The target is the DUF3836 domain-containing protein from Bacteroidales, and the binder is a 70-residue minibinder.

Target sequence: MKRSVLKSGLAAAMATVMMSCTTAAHAQTTGNTKYIYCQDDTNTTVYTLNEDGKTLTRKVKYEYKRNETGQVIEKKAYRWDACREIWKPAYLLTVTPGISETKLSYTEWNAKKSAFNDNKQETIYREDCNTNLLADTQNKK

Starting binder sequence: EIRIPFRLLPDGRLRVTVETDSSTQTQDHPPSDRLTAVLVSAFDGDREILFVVFFRRLPDGRVEVSVYRL

Co-folded model of the target and the binder:
């Protein structure tokens, strides 16, 4: 990671950093919040660009786990709690690869229990079928 | 509006680009002849929208890609 001054180098080329931080701003005039993504091997941290155009505020962080073949099997999301200055868990996505199908499971963090909820949203994808996937993307019925 | 264009790089990697009005992010993934899932998040304003991108390299060298919004 290069620790040189990024401010002057980022404005023209998106980012001077190859893997540490990816910056993109398509239009300053939209009035929308601008987001900056900083990625490493296992984490992505997302910041908002403050109105001063110079400082960043933490927004979300994603942690990824991979199996032995390098496939992503888990994504855990955190939201920044600015008052407590901590990353609070938000949701968990789990990928179960199979021979002819892949299962995605989604659950949200329960702050009262300090655990992810037991009720999960599950969707099964079968890519080699002519089957319409609309039926396979539903929550538990 | 969120766009997720794909590009097959000369070395065989799949480049997935996620474009919004407020950001662009890029992920490069190694070639795989097994169906592979890529988990993507993007923001529409303050709203996070989740996608899964499935891809697989076919025997003829093409890459099959599917995108689903979660």
């Amino acid at each position: 990671m290069k620790r040189s001054v990024l401010k002057s180098g980022l404005a023209a080329a998106m980012a001077t950093v190859m893997m540490s931080c990816t910056t993109a701003a398509h239009a300053q005039t939209t009035g929308n919040t601008k987001y900056i993504y900083c990625q490493d091997d296992t984490n992505t941290t997302v910041y908002t660009l403050n109105e001063d155009g110079k400082t960043l505020t933490r927004k979300v962080k994603y942690e990824y786990k991979r199996n032995e073949t390098g496939q992503v099997i888990e994504k855990k999301a955190y939201r920044w709690d600015a008052c407590r200055e901590i990353w609070k868990p938000a949701y968990l996505l789990t990928v179960t690869p199979g021979i002819s199908e892949t299962k995605l499971s989604y659950t949200e963090w329960n702050a009262k229990k300090s655990a992810f909820n037991d009720n999960k949203q599950e969707t099964i994808y079968r890519e080699d079928c002519n089957t319409n996937l609309l039926a396979d993307t539903q929550n538990k019925k | 509006e969120i766009r997720i264009p794909f590009r097959l790089l000369p070395d065989g990697r799949l480049r997935v680009t996620v474009e919004t009005d407020s950001s662009t992010q890029t992920q490069d993934h190694p070639p795989s002849d097994r169906l592979t899932a890529v988990l993507v998040s993007a923001f529409d304003g303050d709203r996070e929208i989740l996608f899964v991108v499935f891809f697989r390299r076919l025997p003829d060298g093409r890459v099959e890609v599917s995108v689903y919004r979660l």

Every structure and every outcome described here is computed by a structure prediction model; none has been measured in an assay.

### E48F

The first replacement, E48F, falls on strand 5 of the binder. In the baseline, which at this point is the starting design, E48 hydrogen-bonds to the target's Y62 and Y91 and rests against both rings. Phenylalanine keeps the bulk but gives up the charge and all hydrogen-bonding ability.

The variant is predicted to be severely damaging, and the baseline stands. The model no longer places the binder with confidence, so there are no new contacts to read. A likely reason is that phenylalanine cannot satisfy the two tyrosine hydroxyls that glutamate engages.

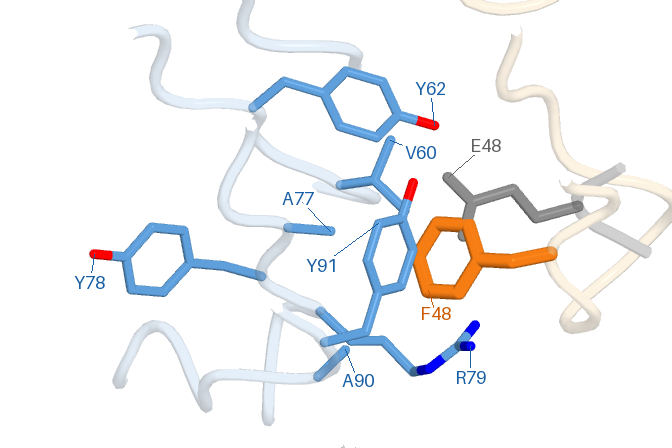
Close-up of E48F, with the old side chain in gray, the new one in orange and target residues including Y62, R79 and Y91 in blue. Only one of the repeated predictions is pictured each time, with dashes for its possible hydrogen bonds; the text counts only contacts that most of the models share.

### E64R

E64R reverses a charge on strand 6 of the binder. E64 makes no steady contact with the target, although the acidic target residue E127 lies nearby.

The replacement is predicted to improve binding, and R64 enters the baseline. The new arginine forms a salt bridge with the target's E127 and lies against L133. The pose also shifts, and the binder's L35 gains contact with E101. The simplest inference is charge complementarity: a positive side chain suits this acidic part of the target, where a negative one does not.

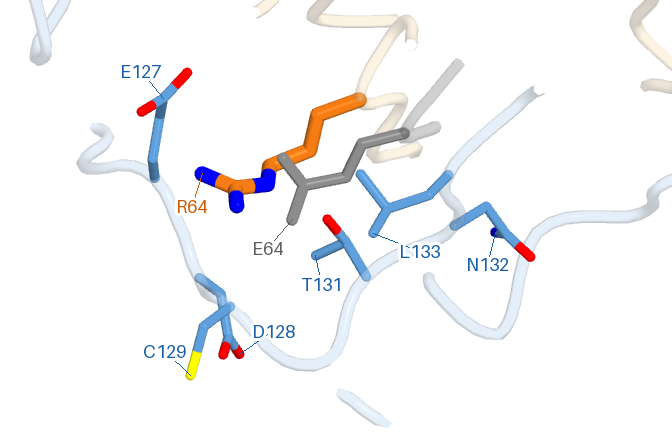
Close-up of E64R beside target residues E127, D128 and L133.

### R34L with E48N

Two replacements are made together. R34L alters a binder loop residue that makes only slight contact with the target's Q71, G98 and I99. E48N returns to strand 5, where E48 still bonds to and rests against Y62 and Y91, and now also forms a salt bridge with R79. Asparagine is polar but shorter and uncharged.

By the score this variant is far inferior to the baseline, which is retained. The binder again has no confidently predicted position. Losing the negative charge opposite R79 may contribute, but the pair does not show how much of the damage belongs to R34L.

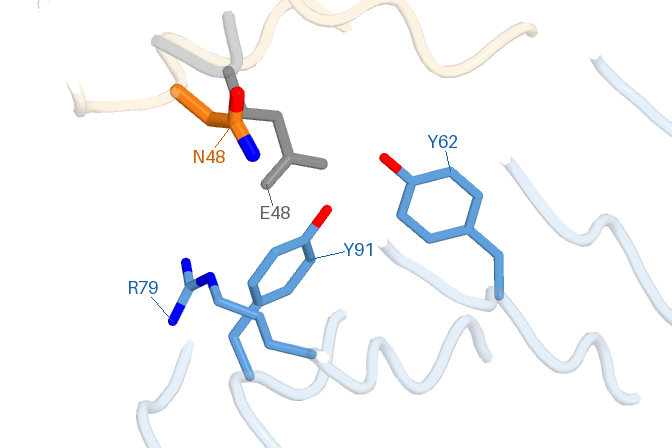
Close-up of E48N, laid onto the earlier design's pose, with target residues Y62, R79 and Y91.

### F51Y

F51Y adds a single hydroxyl to an aromatic ring on strand 5. F51 has no steady contact with the target.

Binding is predicted to be impaired, so F51 is kept. Y51 makes no steady target contact either. The pose shifts, and L35 loses its contact with the target's E101. That loss accompanies the poorer result but hardly accounts for it, and the contacts give no clear reason why a hydroxyl is unwelcome here.

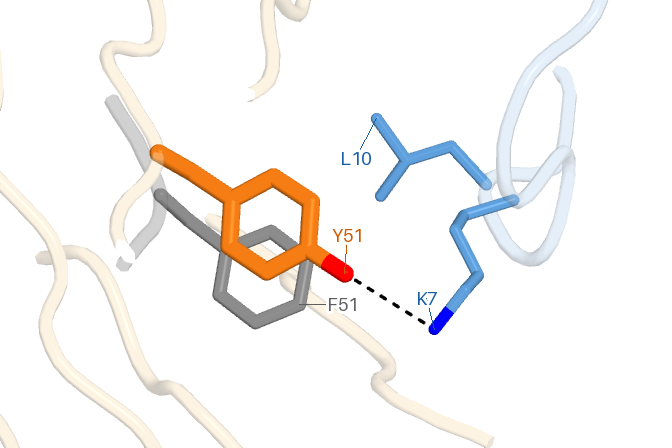
Close-up of F51Y with target residues K7 and L10.

### E48L

E48L tests position 48 with an aliphatic side chain and no other change. The glutamate it replaces hydrogen-bonds to the target's Y62 and Y91, lies against both, and pairs with the positive charge of R79.

The variant is predicted to be severely damaging, and E48 remains in the baseline. No confident placement of the binder emerges. Leucine is similar in size to glutamate but has neither charge nor hydrogen-bonding groups, so the likely problem is the loss of polar chemistry rather than of volume.

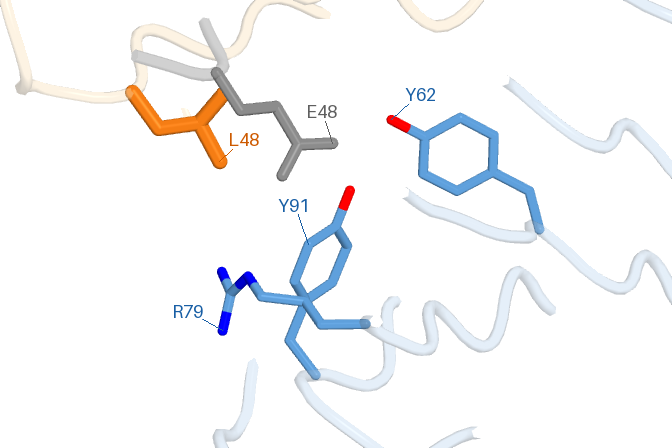
Close-up of E48L, laid onto the earlier design's pose, with target residues Y62, R79 and Y91.

### L14R, R56N and G61A

This variant combines three replacements. L14, on strand 2, makes slight contact with the target's L134. R56, on strand 5, forms a salt bridge with E127. G61, on strand 6, has no steady target contact. Arginine, asparagine and alanine take their places.

Together they are predicted to be strongly damaging, and none is carried forward. R14 and A61 make no steady contact, while N56 only grazes E127. As the pose shifts, R64 loses its own salt bridge with E127, and L35 its contact with E101. Neutral asparagine cannot replace arginine's charge, which may explain part of the loss, though the three effects cannot be separated.

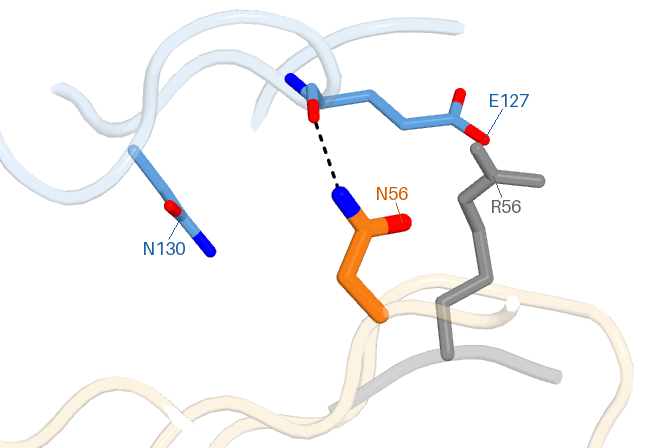
Close-up of R56N, with the old binder laid onto the new pose, beside target residues E127 and N130.

### L39Q with V65Y

L39Q places a polar amide on strand 4, where L39 lies against the target's K75, L93 and V95. V65Y enlarges a residue on strand 6; V65 pairs with N132 through a backbone-to-backbone hydrogen bond and touches L134.

The combination is inferior by the score, and the baseline is unchanged. Q39 keeps the same three neighbors, but Y65 loses the backbone bond and moves to A135. Elsewhere, L35 reaches Y125, S41 bonds to Y62 and L50 meets Y106, while L70 leaves L104. A polar side chain against L93 and V95 is a plausible weakness, but the pairing leaves its share uncertain.

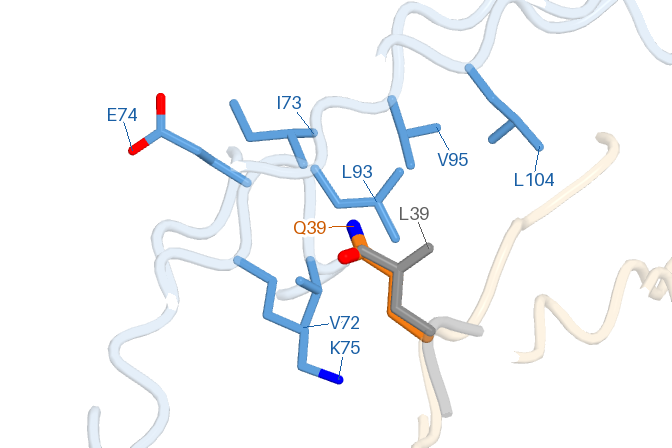
Close-up of L39Q with target residues K75, L93 and V95.

### E19Q

E19Q removes a negative charge from strand 2 while nearly preserving the side chain's size. E19 has no steady contact with the target.

The replacement is predicted to be tolerated, with a score about level with the baseline, and E19 is retained. Q19 makes no steady contact either, although in the shifted pose S41 gains a hydrogen bond to the target's Y62. The likely inference is that a charge at this non-contacting position matters little to the predicted interface.

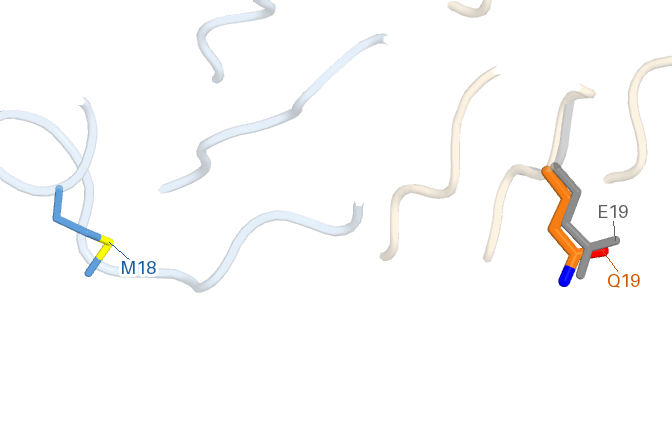
Close-up of E19Q with target residue M18.

### F43Y, D46E and R64S

Three contacting positions change at once. F43, on strand 4, lies against the target's Y35, K59 and V60. D46, in a loop, hydrogen-bonds to Y35 and forms a salt bridge with K59. R64, on strand 6, pairs with E127 and touches L133.

The variant is predicted to be strongly damaging, and all three original residues stay. Y43 preserves the contacts of F43, but E46 merely brushes Y35 and loses K59. S64 bonds to N132 instead of pairing with E127. T26 gains a backbone hydrogen bond to Q39, and E48 loses its packing against Y62. The disappearance of two salt bridges is a reasonable partial explanation, without assigning the damage to either position.

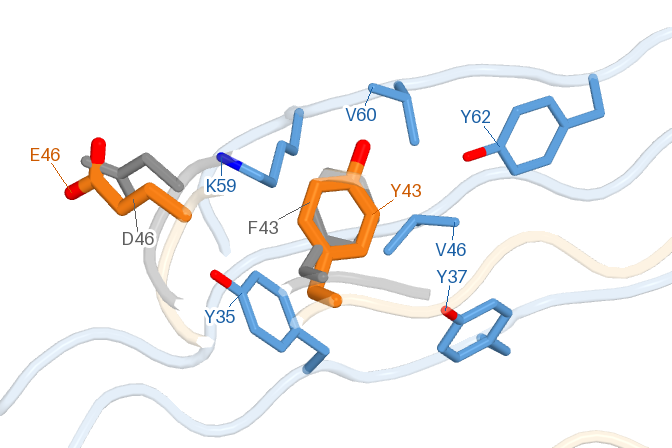
Close-up of F43Y and D46E with target residues Y35, K59 and V60.

### Q25F with V65H

Q25F exchanges an amide for an aromatic ring on strand 3, where Q25 both hydrogen-bonds to and lies against the target's Y37. V65H alters the strand 6 residue that shares a backbone-to-backbone hydrogen bond with N132 and touches L134.

The two together are predicted to be tolerated, leaving the score about equal and the baseline as it was. F25 remains against Y37 without the hydrogen bond, and H65 has no steady contact. S22 now touches Y35, T26 gains a backbone bond to Q39, and Q27 bonds to Y64. Against this, R64 loses its salt bridge with E127 and L35 its contact with E101. Aromatic contact with Y37 may offset the lost bond, but compensation elsewhere is equally possible.

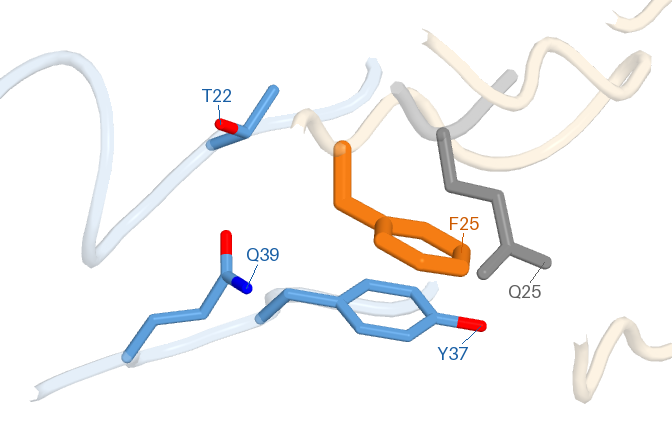
Close-up of Q25F with target residues Y37 and Q39.

### S66R with R69K

Both replacements lie on strand 6. S66 touches the target's T131, and R69 rests against L10. S66R introduces a long, positive side chain; R69K keeps the charge but changes the group that carries it.

The pair is predicted to be advantageous, and both residues join the baseline. The direct contacts are modest: R66 grazes Y125 and T131, and K69 grazes S8. In the shifted pose, L35 gains contacts with T102 and Y125. Added positive charge near the acidic E127 and D128 may help, but the contacts do not settle the cause or divide the credit.

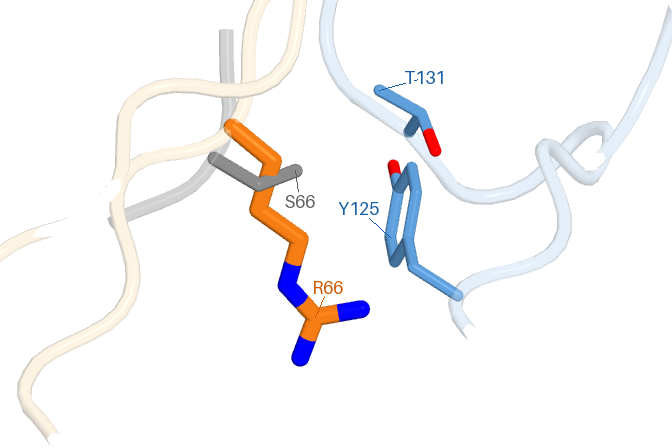
Close-up of S66R with target residues Y125 and T131.

### L50F, F51I and F54V

Three strand 5 residues are replaced together. L50 lies against the target's Y91, F51 has no steady target contact, and F54 touches T102 and Y125. L50F adds an aromatic ring, while F51I and F54V remove one each.

The combination is predicted to improve binding, and all three replacements enter the baseline. F50 stays against Y91, I51 still makes no steady contact, and V54 keeps Y125 but not T102. L8 gains A135, S22 gains Y35 and L35 gains R126. In exchange, the side chain of S22 loses a hydrogen bond to the backbone of T33, and L35 loses its backbone bond to T102 and its contact with Y125. An aromatic ring at 50 suits Y91, a possible contribution that this trio cannot isolate.

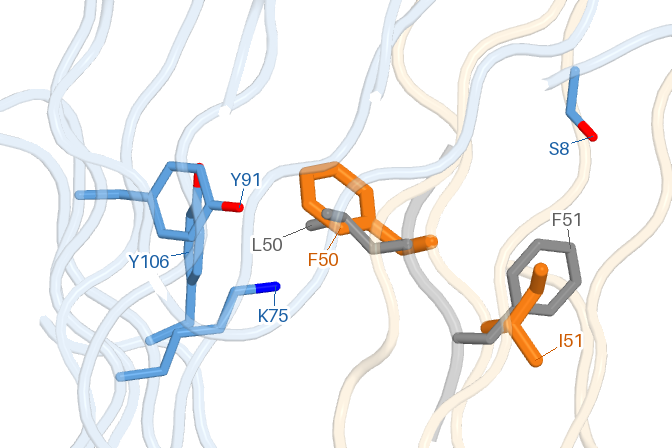
Close-up of L50F and F51I with target residues Y91 and Y106.

### L35M with L70F

L35, in a binder loop, shares a backbone-to-backbone hydrogen bond with the target's G98 and lies against E101, T102, R126 and E127. L70, in the loop at the end of the chain, barely reaches Y125. L35M provides a longer, more flexible side chain, and L70F a larger aromatic one.

Binding is predicted to be impaired, and both leucines remain. M35 keeps the backbone bond but trades T102 for S100, while F70 lies against L104 and Y106. E48 regains its salt bridge with R79, V54 touches T102 and R66 touches D136. L8 loses A135, S41 its bond to Y62, and R56 its packing against E127. With gains and losses so mixed, the contacts do not identify a cause.

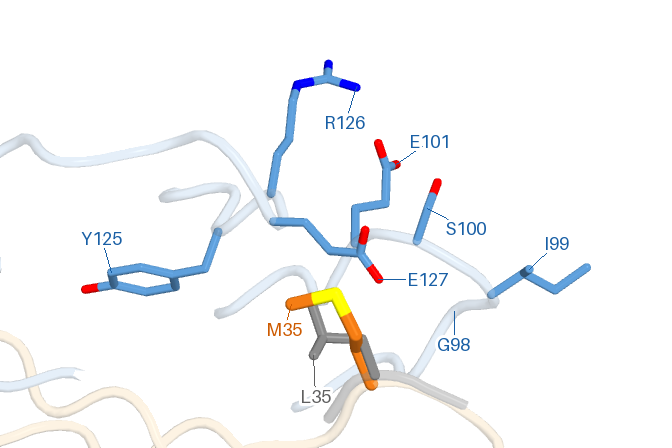
Close-up of L35M, with the old binder laid onto the new pose, beside target residues G98, S100, E101 and E127.

### D46Q

D46Q exchanges a charged loop residue for a longer, neutral one. In the current baseline, D46 hydrogen-bonds to the target's Y35.

The replacement is predicted to be tolerated, scoring about the same, and D46 is retained. Q46 bonds to T33 and K59 instead, while T36 loses its contact with Q71. The likely reason is that one polar side chain substitutes for another by finding new hydrogen-bonding partners.

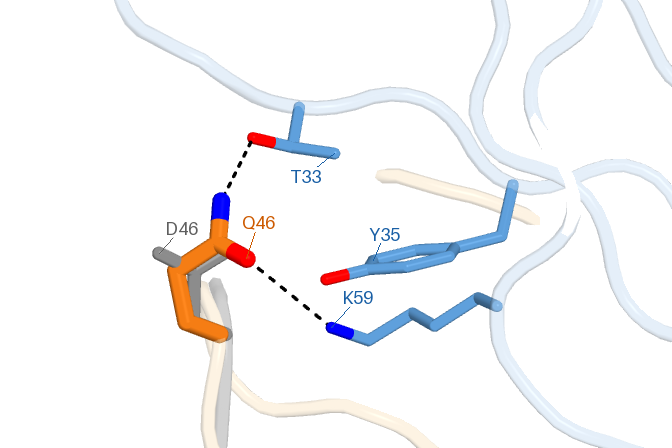
Close-up of D46Q with target residues T33, Y35 and K59.

### L35W with R64K

L35W puts a much larger aromatic side chain where L35 meets the target's E101, T102, R126 and E127 and shares its backbone bond with G98. R64K preserves the positive charge at a position that pairs with E127 and also touches C129.

The variant is inferior by the score, and the baseline keeps L35 and R64. W35 retains the backbone bond, E101 and E127, gains S100, and loses T102 and R126. K64 keeps its salt bridge with E127 and exchanges C129 for T131, but R56 loses its contacts with E127, salt bridge included. Tryptophan's bulk may fit this site poorly, although R64K could also contribute.

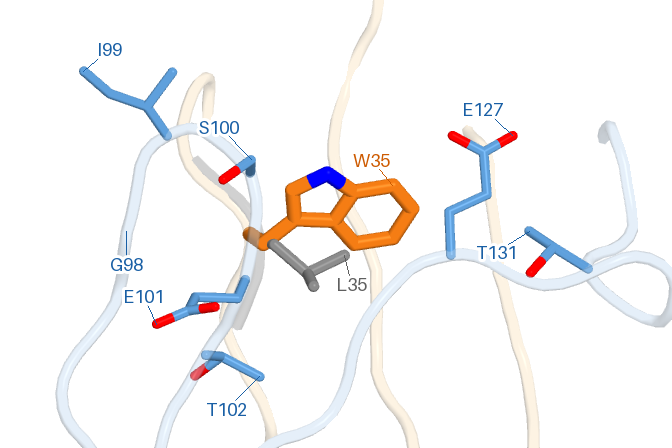
Close-up of L35W with target residues G98, S100, E101 and E127.

### L14I with E48I

L14I alters the shape of a strand 2 residue that has no steady target contact. E48I places a branched aliphatic side chain on strand 5, where E48 hydrogen-bonds to the target's Y62 and Y91 and rests against Y91.

The pair is predicted to be severely damaging, and neither replacement is kept. The binder cannot be placed confidently. Isoleucine cannot form the side-chain hydrogen bonds made by glutamate, a probable reason for the collapse, though L14I was changed at the same time.

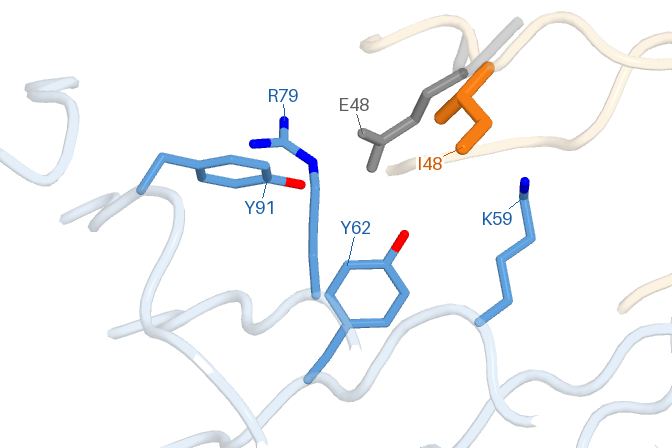
Close-up of E48I, laid onto the earlier design's pose, with target residues Y62, R79 and Y91.

### R66E

R66E reverses the charge on strand 6. In the baseline, R66 forms a salt bridge with the target's D128.

The variant is predicted to be severely damaging, so R66 remains. No confident pose of the binder is available to supply new contacts. The inferred reason is electrostatic: glutamate would replace an attraction to D128 with a like-charge repulsion.

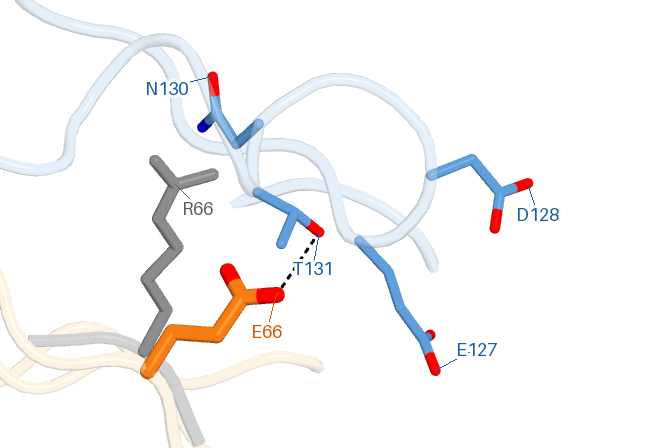
Close-up of R66E with target residues E127, D128 and T131.

### The final design

The best design is therefore the baseline carrying E64R, S66R, R69K, L50F, F51I and F54V. It is predicted to be far superior to the starting design, and its computed interface is confident.

Final binder sequence: EIRIPFRLLPDGRLRVTVETDSSTQTQDHPPSDRLTAVLVSAFDGDREIFIVVVFRRLPDGRVRVRVYKL

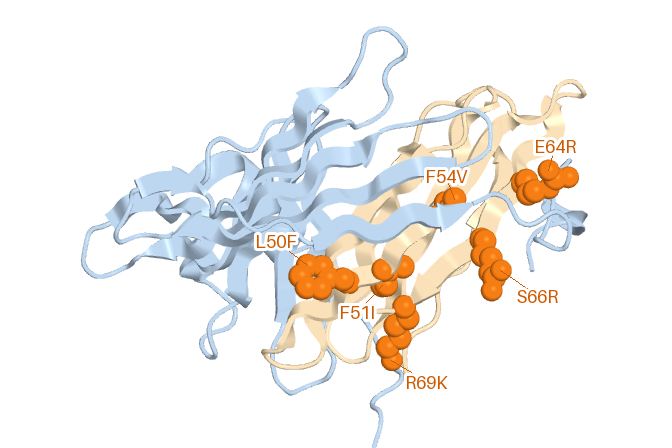
The whole final complex, with the target in pale blue, the binder in pale orange and the side chains that differ from the start as orange spheres.

### What this target wants from a binder

The clearest preference is for glutamate at binder position 48, facing the target's Y62 and Y91 with R79 nearby. Phenylalanine and leucine each fail there on their own, and the variants containing asparagine or isoleucine fail too, though with companion changes. The predictions favor an acidic side chain that can also accept hydrogen bonds, and disfavor greasy substitutes.

The acidic loop around the target's E127 and D128 calls for the opposite charge. Arginine at 64 is favored over glutamate, and at 66 arginine is strongly favored over glutamate. R56 also pairs with E127, but its importance is less certain because R56N was tested only in company. Lysine at 64 preserves the salt bridge, yet its separate effect is unknown.

Nonpolar contacts complete the interface. Leucine at 35 is the safest choice near G98 and E101, since the variants with methionine or tryptophan score worse, each alongside another change. Leucine at 39 suits L93 and V95, with similar doubt about glutamine. Phenylalanine at 50 and valine at 54 belong to a favorable set, but neither has been isolated. At 51, tyrosine is disfavored in place of phenylalanine, while isoleucine is acceptable within that same set.

Some positions are more forgiving. Glutamine is tolerated at 19 and at 46, and phenylalanine at 25 is tolerated together with V65H. The predictions thus favor protecting E48 and the positive charges facing E127 and D128 first, and exploring the more permissive positions afterwards.